User: The target is a ToxN/AbiQ family toxin of a type III toxin-antitoxin system, from Lachnospiraceae.

Target sequence: MENESPILYYVDKEYLKYLHKEDYRVSVKFNNRPFAGIVTLVGDRKYIIPLTSQTTEERKNAGKNKRSSLITTFVTETSGKEISNLLYNNMIPVNEQIITALEIDPETDTYESNEIRYLRKNWETIKKKAEKIFNQRYDIESHNFNFLKKTCCDFKKLEKALDQFEIRQEEK

Starting minibinder sequence: SDDDDEDSEDYELEQESANRIISGVLEAADEILADGDFSDPDEQEDLLQSVLATKEQYKGPDGVATAETLGEFERFIERLRRRM

Modelled complex:
């Protein structure tokens, strides 16, 4: 099936707490933050990627020329102002029962509508970067392997955790 | 009694986790620096931006990292910039 246009989601807090026990790199505080999704990765797994705000001060200190971080994508509004970061290192596997889509009016000029417009314009690049980070996370030949192992969630372990979580959902 | 402390417990777990992540990230970044051929400007910039992105993750409006822990990032970033 063709990929749908990306939108924003909130993630169930109990799921985040469950994953956090499996991997401390999953932040429970992300229940208050939207995620961009959905990205389909290897094995038809569905992932969403958290967004977090970036201060103007931190952006200026990142350097004169904007460069793509190894683990993030800077999200910009139409003016070119950076408003948030996609955190690929914290992307998590999900199913439809644990996420809630945000209803965003794309005709408004809100923080979220600007994020959605950026995501829609750049979605193919974002999907490719998510795949790259997933693959490099487990590529022991990459000189970035140790850094990615420390900063990225253990995506494969979380996939197994989701499978177990789905069993709990079905029993209810 | 367990249920009443849920929000406090969440913050304590998040803070402890942030400290572990920061320590692990800085350790891995030190390993990259200790690799004897850390002279490529593109690799230096990628490391700097990745460390800054990690710091931003824990400093922003939702950040739970302590000022002491963020100070560890600042000191590492300063060391890295001096080698660049």
């Amino acid at each position: 099936m063709e990929n749908e246009s990306p939108i924003l989601y909130y993630v169930d807090k109990e799921y985040l707490k469950y994953l956090h026990k499996e991997d401390y790199r999953v932040s429970v505080k992300f229940n208050n933050r939207p995620f961009a999704g959905i990205v389909t990765l290897v094995g038809d797994r569905k992932y969403i990627i958290p967004l977090t705000s970036q201060t103007t001060e931190e952006r200026k200190n990142a350097g004169k020329n904007k460069r793509s971080s190894l683990i993030t994508t800077f999200v910009t509004e139409t003016s070119g102002k950076e408003i948030s970061n996609l955190l690929y290192n914290n992307m998590i596997p999900v199913n439809e029962q644990i996420i809630t889509a945000l209803e965003i009016d794309p005709e408004t000029d809100t923080y979220e509508s600007n994020e959605i417009r950026y995501l829609r314009k750049n979605w193919e690049t974002i999907k490719k970067k998510a795949e790259k980070i997933f693959n490099q996370r487990y590529d022991i030949e990459s000189h970035n392997f140790n850094f990615l192992k420390k900063t990225c969630c253990d995506f494969k372990k979380l996939e197994k955790a989701l499978d177990q979580f789905e069993i709990r959902q079905e029993e209810k | 009694s367990d249920d009443d402390d849920e929000d406090s417990e969440d913050y304590e777990l998040e803070q402890e986790s942030a400290n572990r992540i920061i320590s692990g990230v800085l350790e891995a970044a030190d390993e990259i620096l200790a690799d004897g051929d850390f002279s490529d400007p593109d690799e230096q910039e990628d490391l700097l931006q990745s460390v800054l992105a990690t710091k931003e993750q824990y400093k922003g409006p939702d950040g739970v990292a302590t000022a002491e822990t963020l100070g560890e990032f600042e000191r590492f970033i300063e060391r890295l910039r001096r080698r660049m």

All structures and binding effects here are computed, not measured.

The first mutant swaps binder Glu43 to Asp, in helix 2, where the glutamate only grazes target His143. Is that beneficial, detrimental or neutral?

Model: Neutral, as predicted, so the starting design remains the incumbent. Aspartate grazes the same histidine, and shortening so marginal a contact while keeping the charge probably changes little.

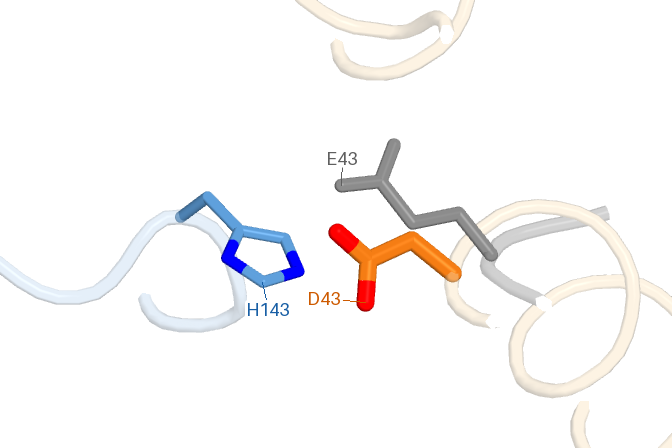
Binder Glu43 to Asp beside target His143, with the old side chain gray, the new one orange and target residues blue. The close-ups each come from a single predicted structure, whose polar contacts are dashed; the text goes by what most predictions agree on, which may be fewer bonds.

User: The next pairs binder Ser17 to Gly with Glu68 to Asp. The helix 1 serine hydrogen-bonds to target His20 and rests against Tyr24; the helix 3 glutamate has no lasting target contact. Does recognition improve?

Model: No, predicted recognition is unaffected, and neither swap is kept. Glycine merely brushes target Tyr24, and the aspartate stays off the interface. Binder Glu14 trades target Lys29 for His20, while binder Asp46 gains a hydrogen bond to target Ser68, which may help offset the serine's loss.

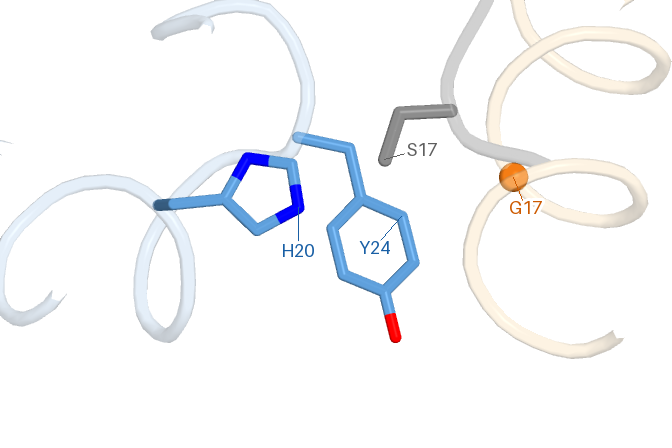
Binder Ser17 to Gly, with target His20 and Tyr24.

User: Does binder Asp46 to Glu hurt binding? This helix 2 aspartate just reaches target Ser68.

Model: No, it is predicted to help, and this mutant becomes the incumbent. Glutamate hydrogen-bonds to target Ser68 and lies against Ser69 and Leu70. The extra methylene probably supplies the reach to engage this loop. Binder Gln49 also gains a hydrogen bond to target Arg67, though binder Glu27 loses its salt bridge to target Lys150.

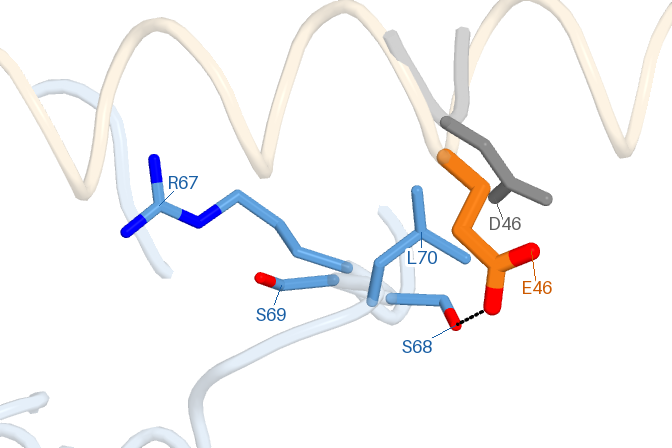
Binder Asp46 to Glu, with target Arg67, Ser68, Ser69 and Leu70.

User: Would Tyr11 to Phe make a stronger or weaker binder? The tyrosine, in binder helix 1, skims target Lys29.

Model: Neither; predicted binding is comparable, and the incumbent stays. Phenylalanine skims the same lysine, suggesting that the hydroxyl contributes little.

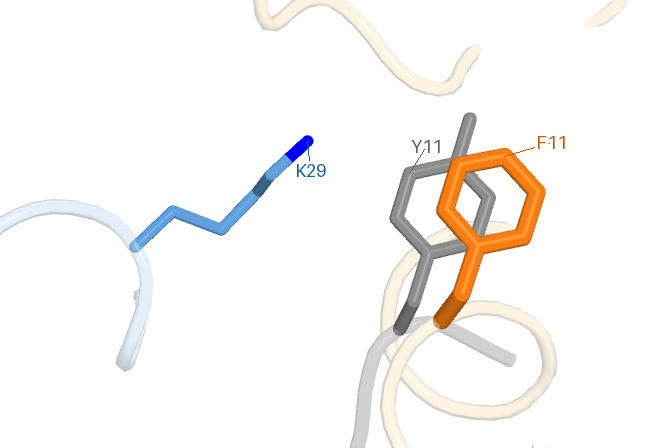
Binder Tyr11 to Phe, with target Lys29.

User: Choose a label for binder Leu70 to Arg, at a helix 3 position with no persistent target contact: beneficial, detrimental or neutral.

Model: Beneficial in the predictions, so it is carried forward. Arginine also stays off the target, and its own contacts cannot explain the gain. Elsewhere, binder Asp42 forms a salt bridge with target Lys66 and binder Gln49 hydrogen-bonds to target Arg59, while binder Glu14 releases target Ser27. The effect may be indirect.

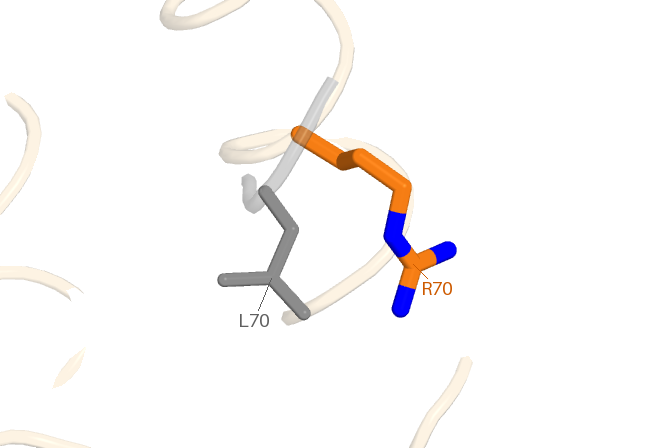
Binder Leu70 to Arg, with the old binder laid onto the new pose and no target residue near enough to draw.

User: Does binder Ala53 to Val improve recognition? In helix 2, the alanine sits against target Arg59 and Ile71.

Model: No, modelled recognition is about the same, so alanine stays. Valine meets target Ile71, Thr72 and Phe74, but the binder shifts and its Asp42 loses the salt bridge to target Lys66. Added nonpolar contact and lost polar contact may roughly cancel.

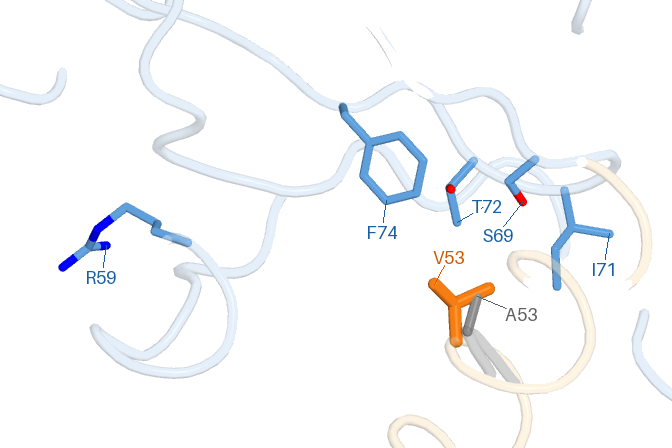
Binder Ala53 to Val, with target Arg59, Ile71, Thr72 and Phe74.

User: Does binder Tyr58 to Phe hurt? This helix 2 tyrosine leans on target Arg25 and Thr151, and hydrogen-bonds to target Asn90 and the Thr151 backbone.

Model: Yes, it hurts predicted binding, and the incumbent stands. Phenylalanine holds no lasting target contact, and binder Ile32 also parts from target His143. The hydroxyl, whose removal mattered little at binder position 11, probably anchors this ring through its hydrogen bonds.

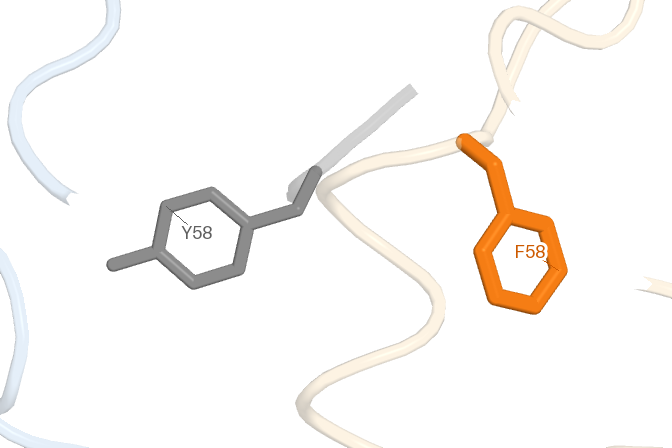
Binder Tyr58 to Phe, with the old binder laid onto the new pose and no target residue in drawing range.

User: Would binder Gln57 to Gly give stronger or weaker binding? The helix 2 glutamine lies against target Leu87 and hydrogen-bonds to Asn89.

Model: Weaker, by prediction, so glutamine stays. Glycine loses the hydrogen bond and only brushes target Phe30, Arg33, Leu87 and Asn90. Removing the side chain likely leaves a gap and may also loosen the helix.

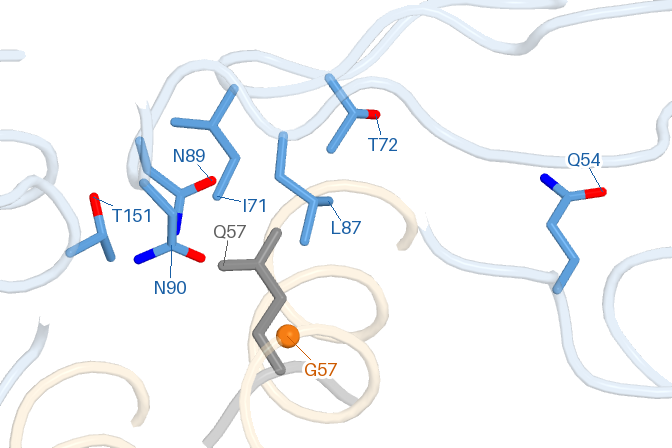
Binder Gln57 to Gly, with target residues including Leu87, Asn89 and Asn90.

User: Is binder Leu47 to Met beneficial, detrimental or neutral? The helix 2 leucine lightly touches target Phe147.

Model: Neutral in the computed comparison, and it is not kept. Methionine settles more fully against that ring, but the cost of ordering a more flexible side chain may absorb any gain.

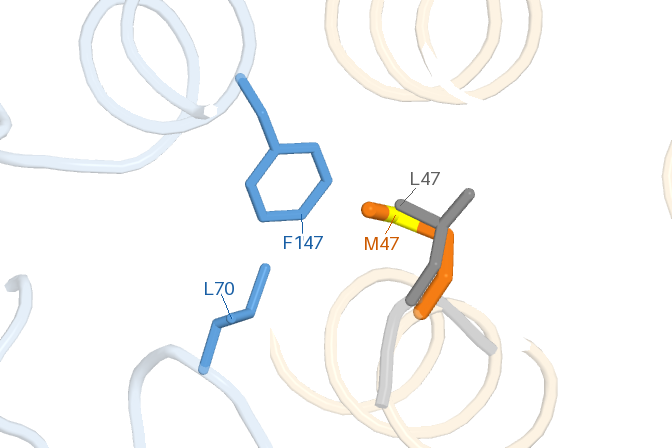
Binder Leu47 to Met, with target Leu70 and Phe147.

User: Two swaps come together in binder helix 1: Glu31 to Asp and Phe38 to Ala. The glutamate hydrogen-bonds to target Asn146, while the phenylalanine has no regular target partner. Is recognition improved?

Model: Yes, predicted recognition improves, and both swaps enter the incumbent. Neither new residue keeps hold of the target. Binder Asp37 replaces binder Ile32 against target His143, and binder Thr54 meets target Thr151. These contacts do not clearly explain the gain, and neither swap can be credited alone.

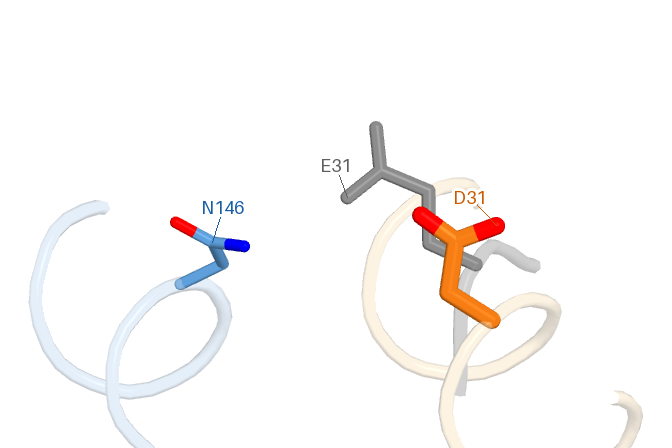
Binder Glu31 to Asp, with target Asn146.

User: Does binder Gly36 to Phe hurt binding? This helix 1 glycine makes no sustained target contact.

Model: No, it helps in the predictions and is carried forward. Phenylalanine does not engage the target either, but the binder repositions. Its Glu6 and Asp10 form salt bridges with target Lys17 and Lys13 respectively, and its Glu14 regains the hydrogen bond to target Ser27, while its Val25 leaves target Phe147. Replacing glycine may steady the helix, though that is only an inference.

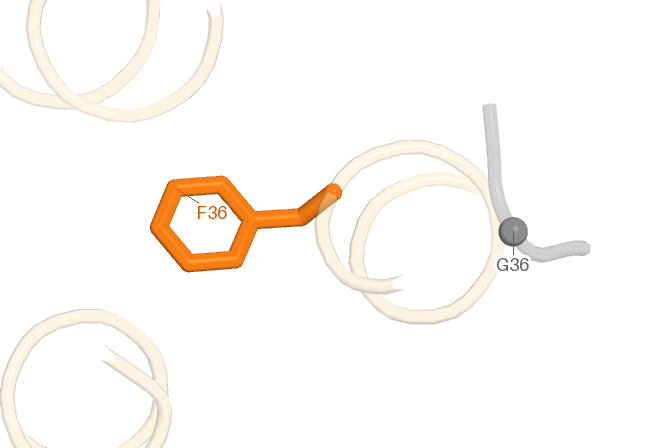
Binder Gly36 to Phe, with the old binder laid onto the new pose and no target residue close enough to show.

User: Would binder Ser17 to Gly, now alone, bind more strongly or more weakly? The serine currently rests on target Tyr24 and hydrogen-bonds to its backbone.

Model: Neither; expected binding is much as before, and serine stays. Glycine again just brushes target Tyr24, while binder Asp10 gains a salt bridge to target Lys17. The serine's hydrogen bond appears dispensable.

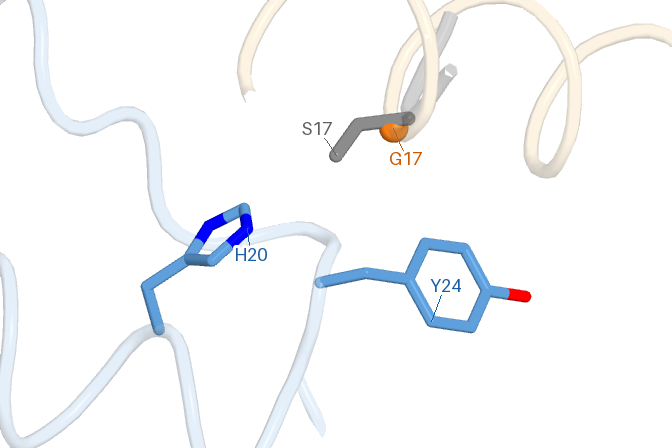
Binder Ser17 to Gly, with target His20 and Tyr24.

User: And binder Glu68 to Asp alone, still off the interface in helix 3: beneficial, detrimental or neutral?

Model: Neutral, as modelled, leaving the incumbent in place. Aspartate finds no target partner either, so exchanging one acid for another here probably matters little.

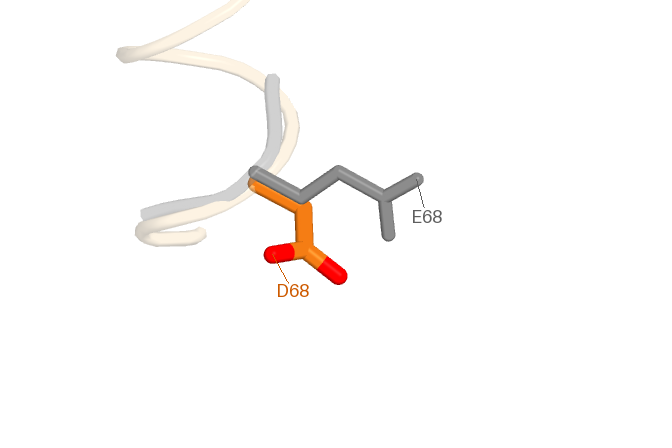
Binder Glu68 to Asp, with no target residue near enough to draw.

User: Does binder Ile32 to Pro improve recognition? The helix 1 isoleucine nestles against target Asn146 and Phe147.

Model: No, predicted recognition worsens sharply, and the swap is dropped. The mutant cannot be placed reliably on the target, so its contacts are unknown. Proline lacks the backbone hydrogen that helical bonding needs, and likely distorts the helix while removing a hydrophobic contact.

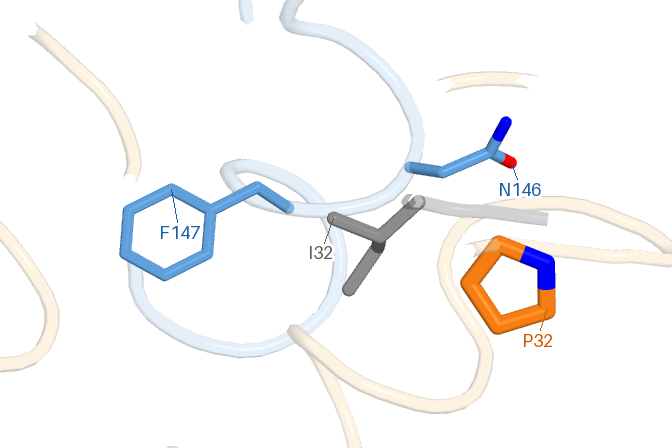
Binder Ile32 to Pro, overlaid on the incumbent's pose, with target Asn146 and Phe147.

User: Does binder Ser17 to Lys hurt? The serine still touches target Tyr24 and bonds to its backbone.

Model: Yes, it badly hurts predicted binding, so serine remains. No trustworthy bound arrangement emerges. Since glycine is tolerated, the lost hydrogen bond is an unlikely cause; more plausibly, a long, positively charged side chain does not fit here.

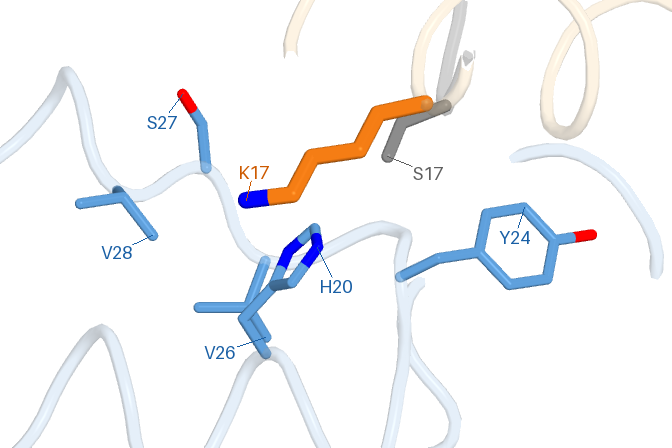
Binder Ser17 to Lys, overlaid on the incumbent's pose, with target His20, Tyr24, Val26, Ser27 and Val28.

User: Would Glu56 to Leu make the binder stronger or weaker? This glutamate, in binder helix 2, has only glancing contact with target Thr55.

Model: Much weaker, according to the prediction, and the incumbent is unchanged. The mutant's placement is too uncertain to read contacts from, and so faint an original contact does not explain the loss. Leucine may suit these polar surroundings poorly, or the charge may matter near target Arg59.

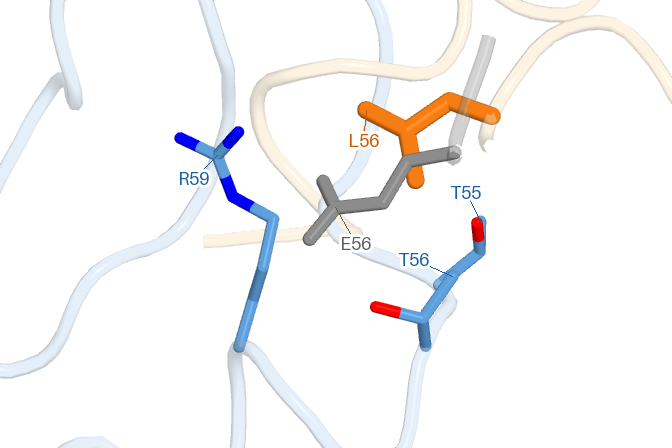
Binder Glu56 to Leu, overlaid on the incumbent's pose, with target Thr55, Thr56 and Arg59.

User: Which label fits binder Glu74 to Asp: beneficial, detrimental or neutral? The helix 3 glutamate has no stable target contact.

Model: Neutral by prediction, so it is not adopted. Aspartate lies near the like charge of target Glu58, while binder Leu52 and Ala53 gain contact with target Arg59. Mild repulsion and extra packing may balance.

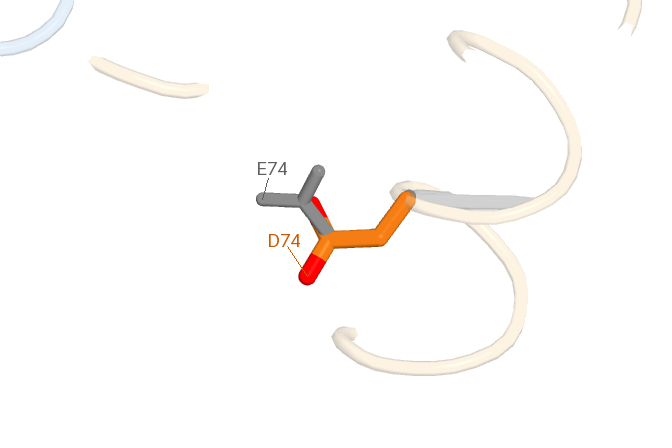
Binder Glu74 to Asp, with no target residue drawn.

User: Does binder Arg20 to Ile confer better recognition? The helix 1 arginine lies against target Tyr24.

Model: No, computed recognition is essentially unchanged, and arginine stays. Isoleucine touches the same tyrosine, suggesting that this contact needs no positive charge. Binder Glu9 and Asp10 gain salt bridges to target Lys17, while binder Ser17 and Ile21 lose their packing against target Tyr24.

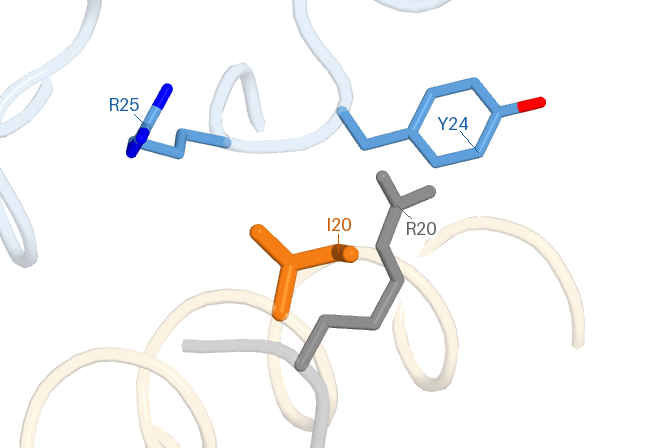
Binder Arg20 to Ile, with target Tyr24 and Arg25.

User: Which design is best overall?

Model: The incumbent carrying Asp46 to Glu, Leu70 to Arg, Glu31 to Asp, Phe38 to Ala and Gly36 to Phe. It is predicted to bind far better than the starting design, with a confidently modelled interface.

Final sequence: SDDDDEDSEDYELEQESANRIISGVLEAADDILADFDASDPDEQEELLQSVLATKEQYKGPDGVATAETRGEFERFIERLRRRM

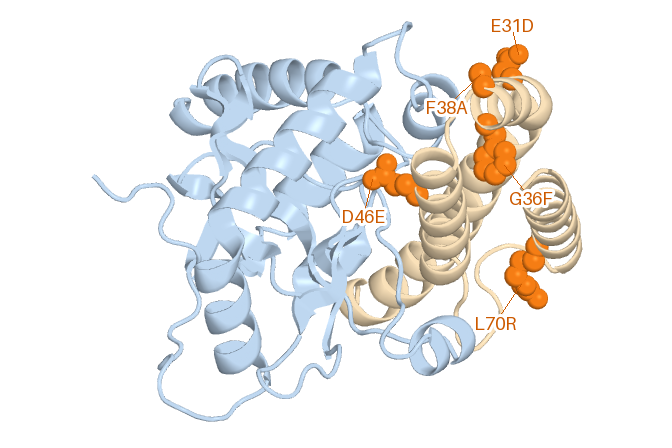
The final complex, with the target pale blue, the binder pale orange and side chains that differ from the start as orange spheres.

User: What does this target want from a binder?

Model: The predictions favor two helices combining polar contacts with hydrophobic packing. On helix 1, acidic binder Glu6, Asp10 and Glu14 meet target Lys17, Lys13 and Ser27 respectively, while binder Ser17, Arg20 and Ile21 gather around target Tyr24. Binder Asp31 and Asp35 end up against target Asn146. Nonpolar binder Ile32, Leu47 and Val51 cover target Phe147 from both helices.

On helix 2, they favor glutamate over aspartate at binder position 46, which finally lies against target Ser69 and Leu70 and forms a salt bridge with target Lys132. Binder Ser50 hydrogen-bonds to the backbone of target Leu70, and binder Gln57 to target Asn89. They also favor keeping binder Glu56 and Tyr58 and including Phe36 and Arg70, although none is among the final design's firm contacts.

In the binder, the predictions argue against proline at 32, lysine in place of a small residue at 17, leucine at 56, glycine at 57 and removing the hydroxyl at 58. Extra packing from methionine at 47 or valine at 53 brings no predicted benefit.